Side-chain swaps in a minibinder against heat shock protein 67B2-like isoform X2

The binder covered a largely helical surface of heat shock protein 67B2-like isoform X2 from Drosophila kikkawai, where a nonpolar strip ran into a cluster of charged side chains. All structures and effects on binding described here were computed, not measured.

Target sequence: MLLQRFLMASRAHLAKKPQILTLIFHKGNMKRFFGRQEPTAIELVDYEYVKKLPCEPQKLLVDVREPNELEESGQIPTSINIPLAQVCQELVASKQIFECNYGRKRPELDTEIIFHCRSGKRSLQAAEVAVALGFRNVKNYEGSWLDWAKNEGLSS

Starting binder sequence, 67 residues: MSEIEKLFEEKKELIKSSKTKEEAFKAMNQFYKEAIKLSGGDYDDPEVSKNVVELAKIIKKKYYKNQ

This is the structural model for those sequences.
Amino acid sequence: MLLQRFLMASRAHLAKKPQILTLIFHKGNMKRFFGRQEPTAIELVDYEYVKKLPCEPQKLLVDVREPNELEESGQIPTSINIPLAQVCQELVASKQIFECNYGRKRPELDTEIIFHCRSGKRSLQAAEVAVALGFRNVKNYEGSWLDWAKNEGLSS
Amino acid sequence: MSEIEKLFEEKKELIKSSKTKEEAFKAMNQFYKEAIKLSGGDYDDPEVSKNVVELAKIIKKKYYKNQ
């Protein structure tokens, strides 16, 4: 069961609504914003969502752990590694430099970006950096590496 | 003022006075590296990562708001 103290709440909507309602829990209060007003919600995704990403090359999975953590544990298929403190710089880098470094197109502002780390804490902060930079479709794999390893049958 | 808050204010001022975005990014990376040490090596310390977000907002405002 997901804890919703400060996590997003989402509503299923039929297409063509004149505005998008984004619900954000903050310190036990819900704030409602109409249209494209701030703040932008960060959607949480689970293992089943992330497992499908190899079939969805338009989406970008970003592992914000430090490189030594990947060396010790491994990484999720299709992920690129951008340590948390480098996320701001890399998301605004030239498209040529980004593609050279990661083998992927630098995301556009409407590209779906999913962040993860070890336990979901650093990746939530990375998602907030992306939102601050103007990215509009940002998600957090809250269970992150720990959840991935459990579901893949990797010992932790 | 805590050591992490003192470090944050120092790096914030370096970013505000920076002459290039490369200098600003360097200051933010230095904040993160040193703040992790001050937290006892806790990569998941939210006070460390929250301050990275604040520095990123300052860099965006200074270098990317009105390209």

Binder helices 2 and 3 lay along target residues Leu84 to Val92 and Gln125 to Leu133, and the loop between them met target Glu66, Glu69, Ser119, Lys121 and Arg122. Every swap was in the binder, and each variant was compared with its parent, the best design up to that point.

Consider first p.Phe25Tyr + p.Asp44Glu + p.Ser49Asp, which was predicted to weaken binding greatly. In the parent, Phe25 lay against target Cys88 and Gln89, Ser49 touched target Gln125, and Asp44 formed a hydrogen bond with target Ser119 and a salt bridge with Arg122. The variant could not be placed reliably, so the effects of the added hydroxyl, longer acid and new charge remained unresolved.

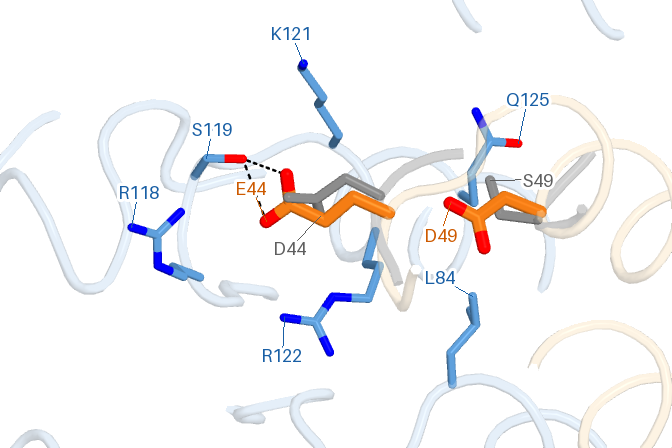
The p.Asp44Glu and p.Ser49Asp swaps near target Ser119, Lys121, Arg122 and Gln125, with old side chains gray, new ones orange and target residues blue. Only one of the repeated predictions is pictured each time, with dashes for its possible hydrogen bonds; a bond that most other predictions lack is treated as absent in the text.

The predicted affinity conferred by p.Tyr64Phe roughly equalled that of the parent, which was kept. Either ring at this loop position rested on target Val92, suggesting that the hydroxyl was dispensable. Binder Asn29 gained a hydrogen bond to target Gln89, without evident benefit.

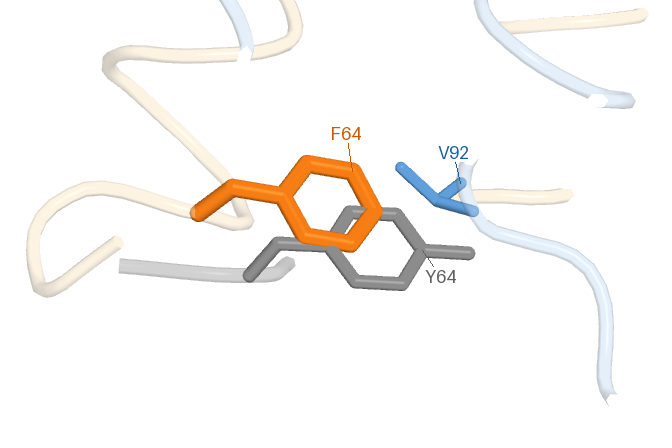
The p.Tyr64Phe swap beside target Val92.

With p.Val52Ile in place, the parent was far outperformed as a predicted binder. Val52, in helix 3, had only grazed target Leu84 and Ala85, whereas isoleucine packed against both. Its extra carbon probably filled a nonpolar gap while preserving valine's branching next to the backbone. This variant became the parent.

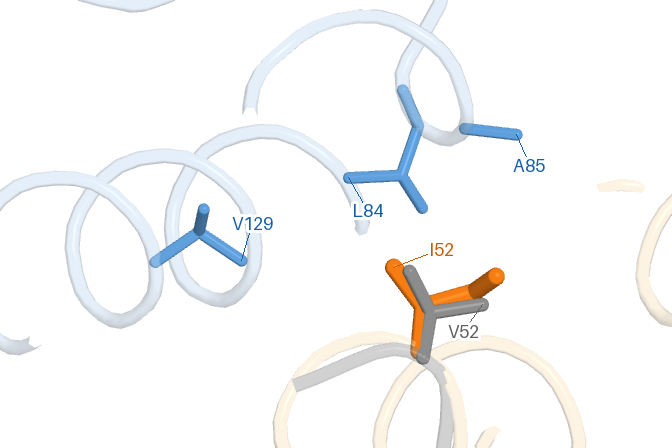
The p.Val52Ile swap with target Leu84, Ala85 and Val129.

Following p.Tyr32Ile, the modelled complex was much less stable. Isoleucine in helix 2 still touched target Leu84 and Ala85, but the binder shifted. Binder Tyr43 left target Glu66 and Glu69 and gained a backbone hydrogen bond to Gln125, while binder Asp44 traded its salt bridge with target Arg122 for one with Lys121. Tyrosine appeared to help hold the binder in register.

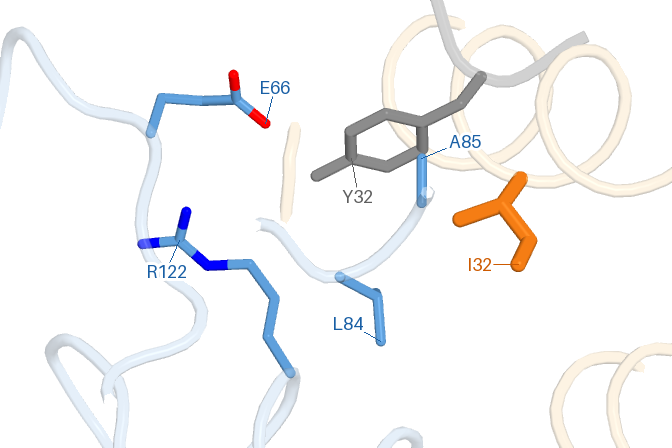
The p.Tyr32Ile swap with target Glu66, Leu84, Ala85 and Arg122.

The computed verdict on p.Tyr32Phe was strongly detrimental. The ring remained on target Leu84 and Ala85, and the only contact lost was between binder Val53 and target Val129, which hardly explained so large an effect. The missing hydroxyl may have suited the charged surroundings of target Glu66 and Arg122.

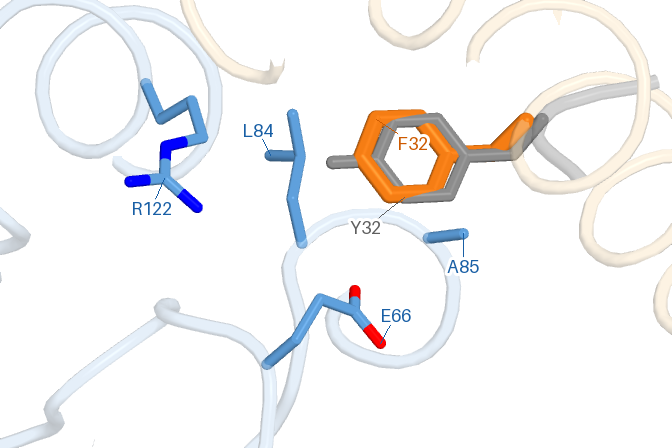
The p.Tyr32Phe swap with target Glu66, Leu84, Ala85 and Arg122.

Consider next p.Phe25Leu, which was predicted to impair binding severely. Phe25, in helix 2, had covered target Cys88 and Gln89, and with leucine no dependable binding position emerged. Nonpolar character alone was apparently insufficient in place of the broad, flat ring.

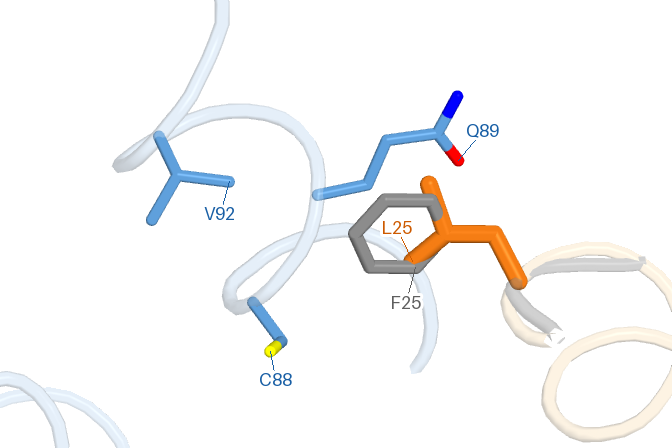
The p.Phe25Leu swap near target Cys88, Gln89 and Val92, with the variant laid onto the parent's pose.

The expected affinity conferred by p.Ser2Asp + p.Phe25Leu + p.Tyr43Phe trailed far behind that of the parent. Ser2 had made no lasting contact, while Tyr43 had lain against target Glu66, Glu69 and Arg122. The variant's placement was again uncertain. Since p.Phe25Leu had done the same alone, little could be learned about the other swaps.

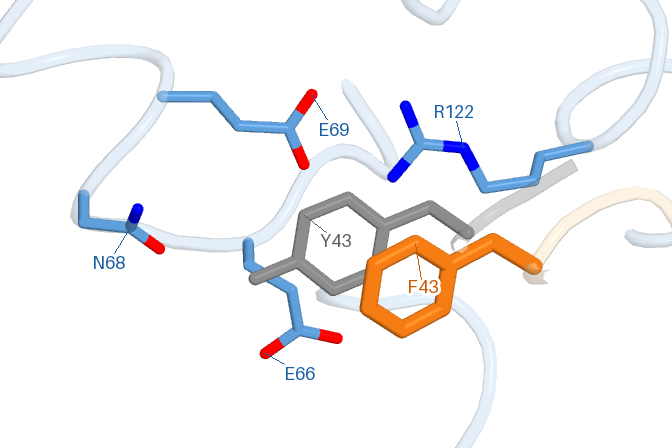
The p.Tyr43Phe swap with target Glu66, Asn68, Glu69 and Arg122.

Once p.Met28Ile + p.Asn29Lys + p.Tyr43Lys was introduced, the parent was outperformed as a predicted binder. In helix 2, Ile28 gave up methionine's contact with target Cys88 and only brushed Ala85. Lys29 reached further than the loosely engaged asparagine, lying along target Ala85 and Gln86 and forming a hydrogen bond with Gln89. Lys43 kept tyrosine's neighbours and brought a positive charge near target Glu66 and Glu69. Either lysine could have helped, but no swap was isolated, and all three were carried forward.

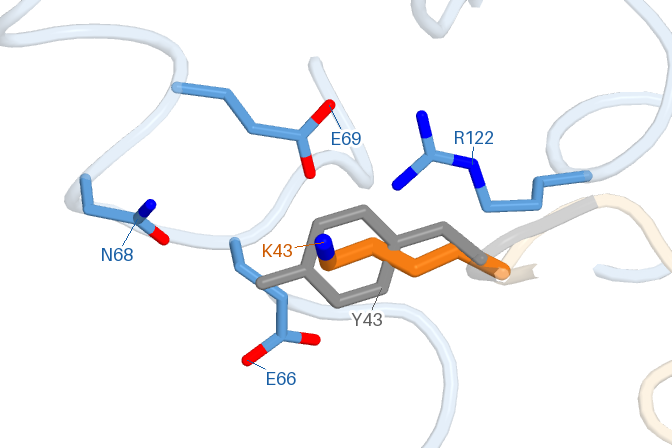
The p.Tyr43Lys swap with target Glu66, Asn68, Glu69 and Arg122.

Following p.Ser39Ala, the modelled complex was about equally stable. Neither side chain at this helix 2 position made persistent contact with the target, and the parent was retained.

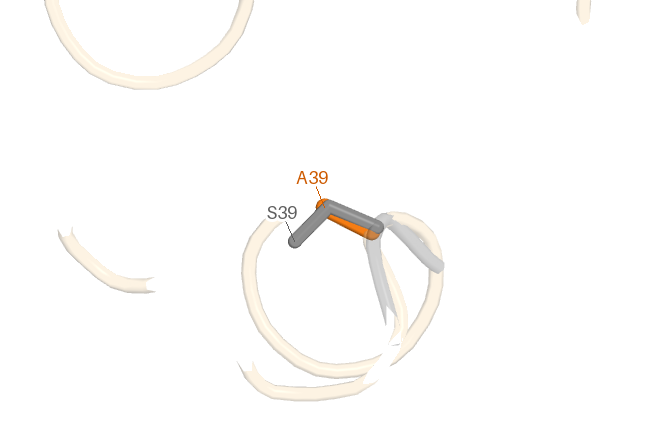
The p.Ser39Ala swap, with no target residue close enough to be drawn.

For p.Gln67Phe, the computed verdict was beneficial. The binder's terminal glutamine had scarcely reached target Val92, whereas phenylalanine settled against Val92, Arg106, Leu109 and Phe135. Covering this mostly nonpolar patch probably outweighed the loss of the hydrogen bond from binder Lys60 to the backbone of target Ala132. This variant became the parent.

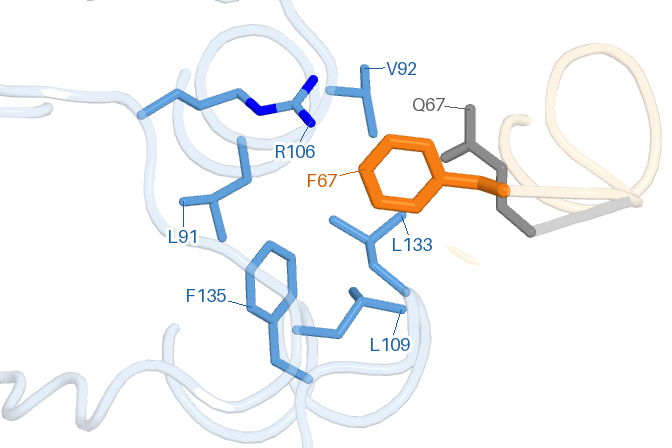
The p.Gln67Phe swap with target Val92, Arg106, Leu109 and Phe135.

Consider p.Asp44Glu + p.Ile52Leu + p.Tyr64Met, which was predicted to reduce binding sharply. The longer acid paired with target Lys121 instead of Arg122, Leu52 exchanged target Leu84 and Ala85 for Val129, and Met64 stayed on target Val92. Binder Lys43 left the target's glutamates and sat near the like charge of Arg122. New packing by binder Phe25 and Ile28 apparently did not compensate, though no single swap could be blamed.

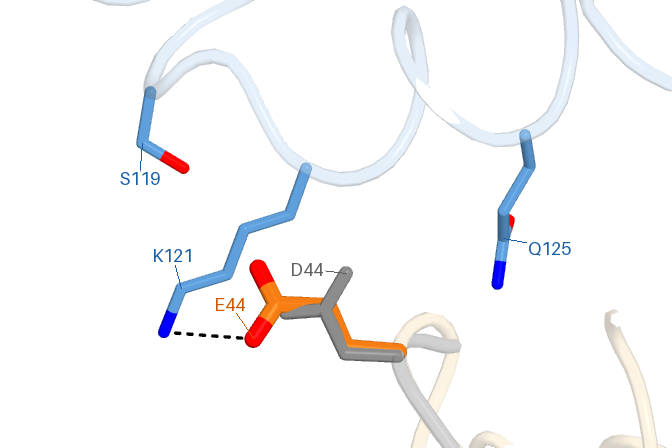
The p.Asp44Glu swap near target Ser119, Lys121 and Gln125, with the old binder laid onto the new pose.

The predicted affinity conferred by p.Phe25Ser fell below that of the parent. Serine formed a hydrogen bond with target Gln89 but no longer covered Cys88, and binder Lys29 lost both its hydrogen bond to Gln89 and its contact with Ala85. A small polar group seemed a poor exchange for the ring, although the contacts did not explain why it cost less than leucine had in an earlier parent.

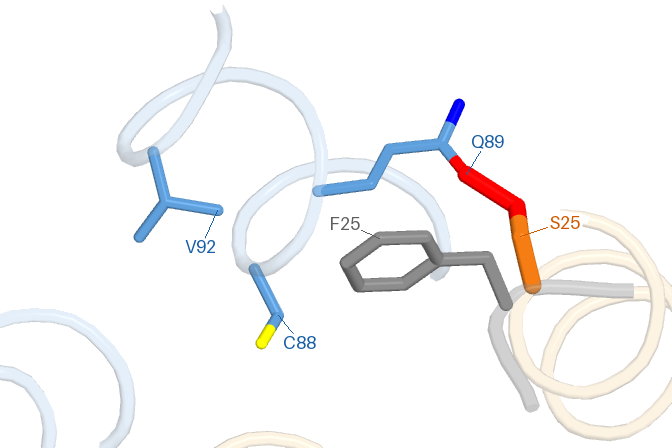
The p.Phe25Ser swap with target Cys88, Gln89 and Val92.

When p.Tyr32Glu was made, the parent remained the better predicted binder. Glutamate kept the contact with target Ala85, lost Leu84 and placed a negative charge close to target Glu66. Repulsion and reduced packing were plausible causes, yet the penalty was milder than those seen earlier with the wholly nonpolar replacements.

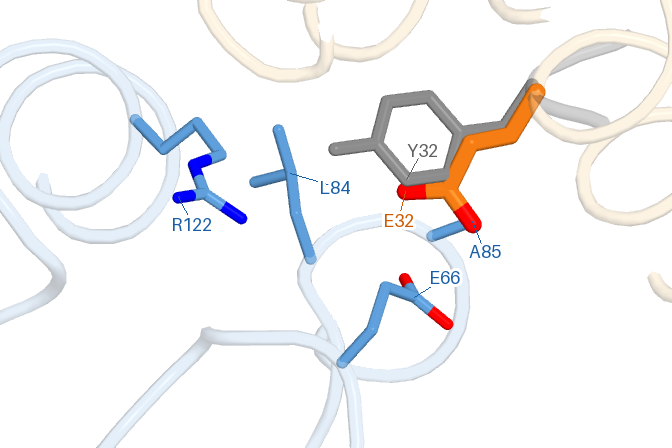
The p.Tyr32Glu swap with target Glu66, Leu84, Ala85 and Arg122.

Following p.Tyr32Phe + p.Ser49Leu + p.Val53Arg, the modelled complex was far less stable. Phe32 kept tyrosine's contacts, and Leu49, in helix 3, extended beyond target Gln125 to Lys121 and Arg122. Arg53 formed a hydrogen bond with target Gln125 and still touched Glu128, but lost valine's packing on Val129. Because p.Tyr32Phe had been costly alone, the helix 3 swaps could not be judged separately.

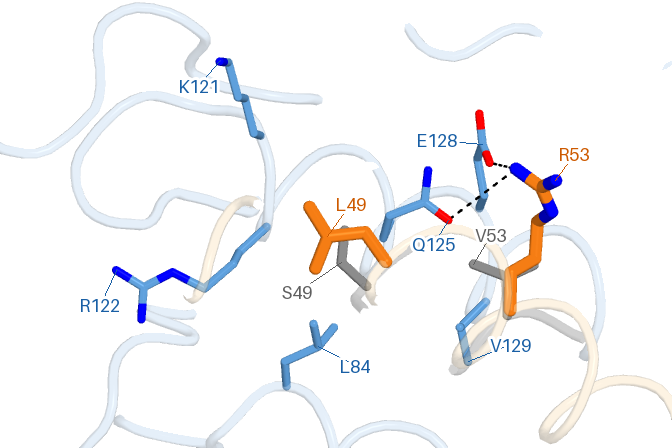
The p.Val53Arg and p.Ser49Leu swaps with target Lys121, Arg122, Gln125, Glu128 and Val129.

The p.Ile28Phe + p.Asp44Thr + p.Lys50Gln variant was computed to be highly detrimental. Phe28 reached target Cys88, and Gln50 lost lysine's faint contact with target Gln125. Uncharged Thr44 touched target Lys121 but could not form the salt bridge with Arg122. The binder shifted, and its Lys43 again left the glutamates and lay near target Arg122. This recurrence suggested, without proving, that Asp44 positioned the loop.

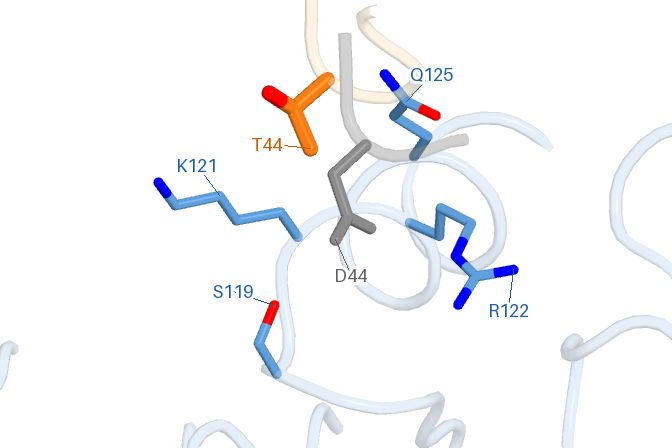
The p.Asp44Thr swap with target Ser119, Lys121, Arg122 and Gln125.

Consider p.Lys43Gln, which was predicted to leave binding essentially unchanged. Glutamine gave up the contacts with target Glu66 and Glu69 but formed a hydrogen bond with Arg122. A positive charge thus appeared unnecessary when another polar interaction was available. The parent was kept.

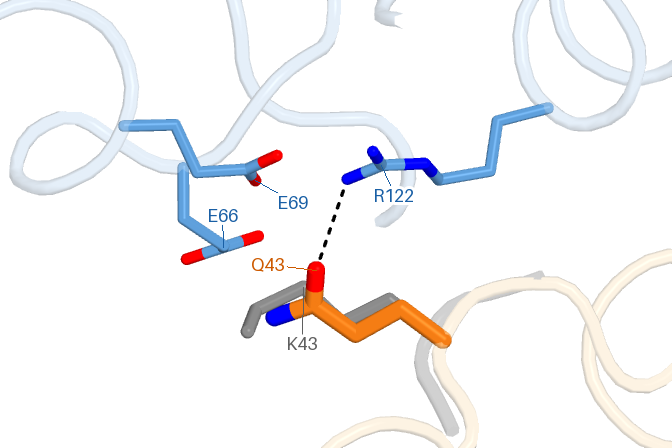
The p.Lys43Gln swap with target Glu66, Glu69 and Arg122.

The expected affinity conferred by p.Phe25Tyr + p.Lys50Ser + p.Lys57Asp was far below that of the parent. Tyr25 stayed on target Gln89 but lost Cys88. In helix 3, Ser50 only skimmed target His26 and Gln125, and the short Asp57 lost most of lysine's contact with target Ala132. Reduced packing at both Cys88 and Ala132 may have contributed.

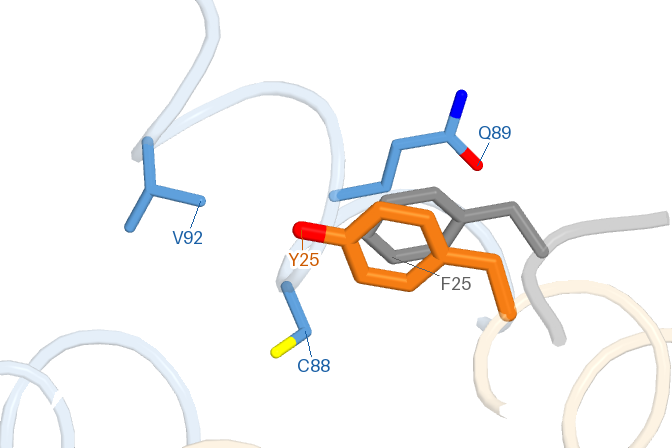
The p.Phe25Tyr swap with target Cys88, Gln89 and Val92.

With p.Phe25Asn + p.Lys43Gly + p.Ile52Leu installed, the parent was by far the better predicted binder. Asn25 retained only target Gln89, Gly43 had no side chain to reach target Glu66 and Glu69, and Leu52 touched target Leu84 but not Ala85. Binder Ile59 also left target Cys88. The interface thinned in several places, so the loss could not be assigned to one swap.

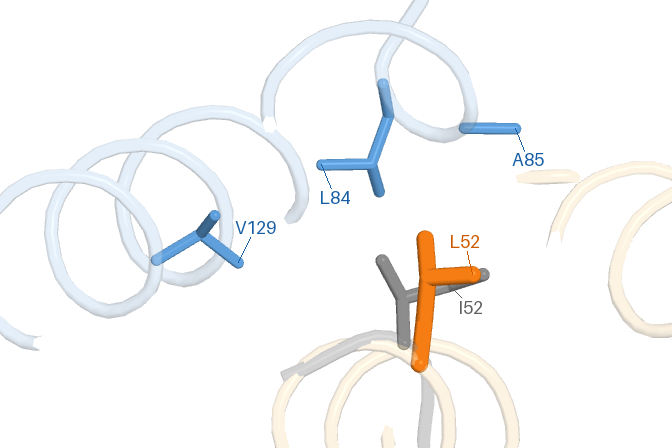
The p.Ile52Leu swap with target Leu84, Ala85 and Val129.

Following p.Tyr32Trp + p.Tyr64Ile + p.Phe67Met, the modelled complex was about as stable as before, and the parent was retained. Trp32 kept target Leu84 and Ala85, reached Arg122 and formed a hydrogen bond with Glu66. Ile64 stayed on target Val92, but Met67 made no steady contact and binder Ile59 left target Cys88. Gains at position 32 may have offset these losses, since tryptophan, like tyrosine, combines a ring with a hydrogen-bond donor.

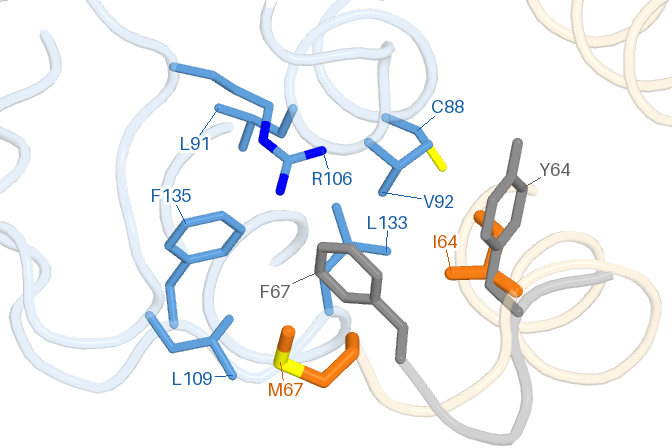
The p.Phe67Met and p.Tyr64Ile swaps with target Val92, Arg106, Leu109 and Phe135.

The best design overall carried p.Met28Ile + p.Asn29Lys + p.Tyr43Lys + p.Val52Ile + p.Gln67Phe. It was predicted to bind far better than the starting design, and its interface was modelled with confidence.

Final binder sequence: MSEIEKLFEEKKELIKSSKTKEEAFKAIKQFYKEAIKLSGGDKDDPEVSKNIVELAKIIKKKYYKNF

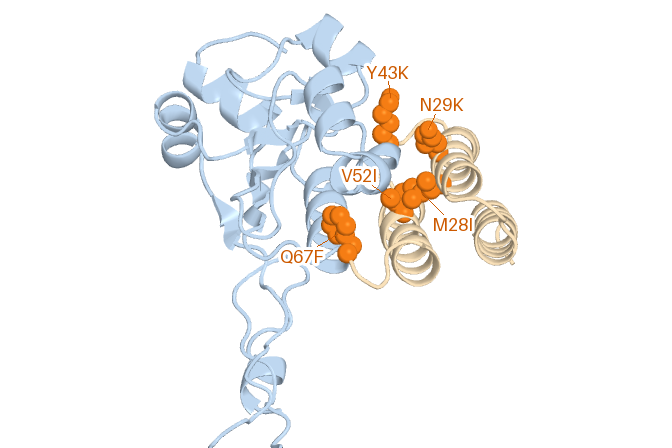
The whole final complex, with the target pale blue, the binder pale orange and side chains that differ from the start shown as orange spheres.

The predictions favored closely fitted nonpolar side chains on the target's nonpolar strip: binder Phe25 over target Cys88 and Gln89, Ile52 against Leu84 and Ala85, and Phe67 in the patch around Val92, Leu109 and Phe135. Binder Val53, Ala56 and Ile59 completed the packing on target Val129 and Cys88, while position 64 appeared to accept different nonpolar groups. At binder position 32, they favored a ring bearing a hydrogen-bond donor, meaning tyrosine or possibly tryptophan.

At the polar sites, the favored design had binder Lys29 reaching target Gln89, the short Asp44 paired with target Arg122, and a long polar side chain at position 43, where lysine and glutamine served about equally. The predictions argued against replacing Phe25 and against a wholly nonpolar or acidic residue at position 32. Leucine at position 52 and replacements for Asp44 also looked best avoided, although that evidence came only from combined swaps.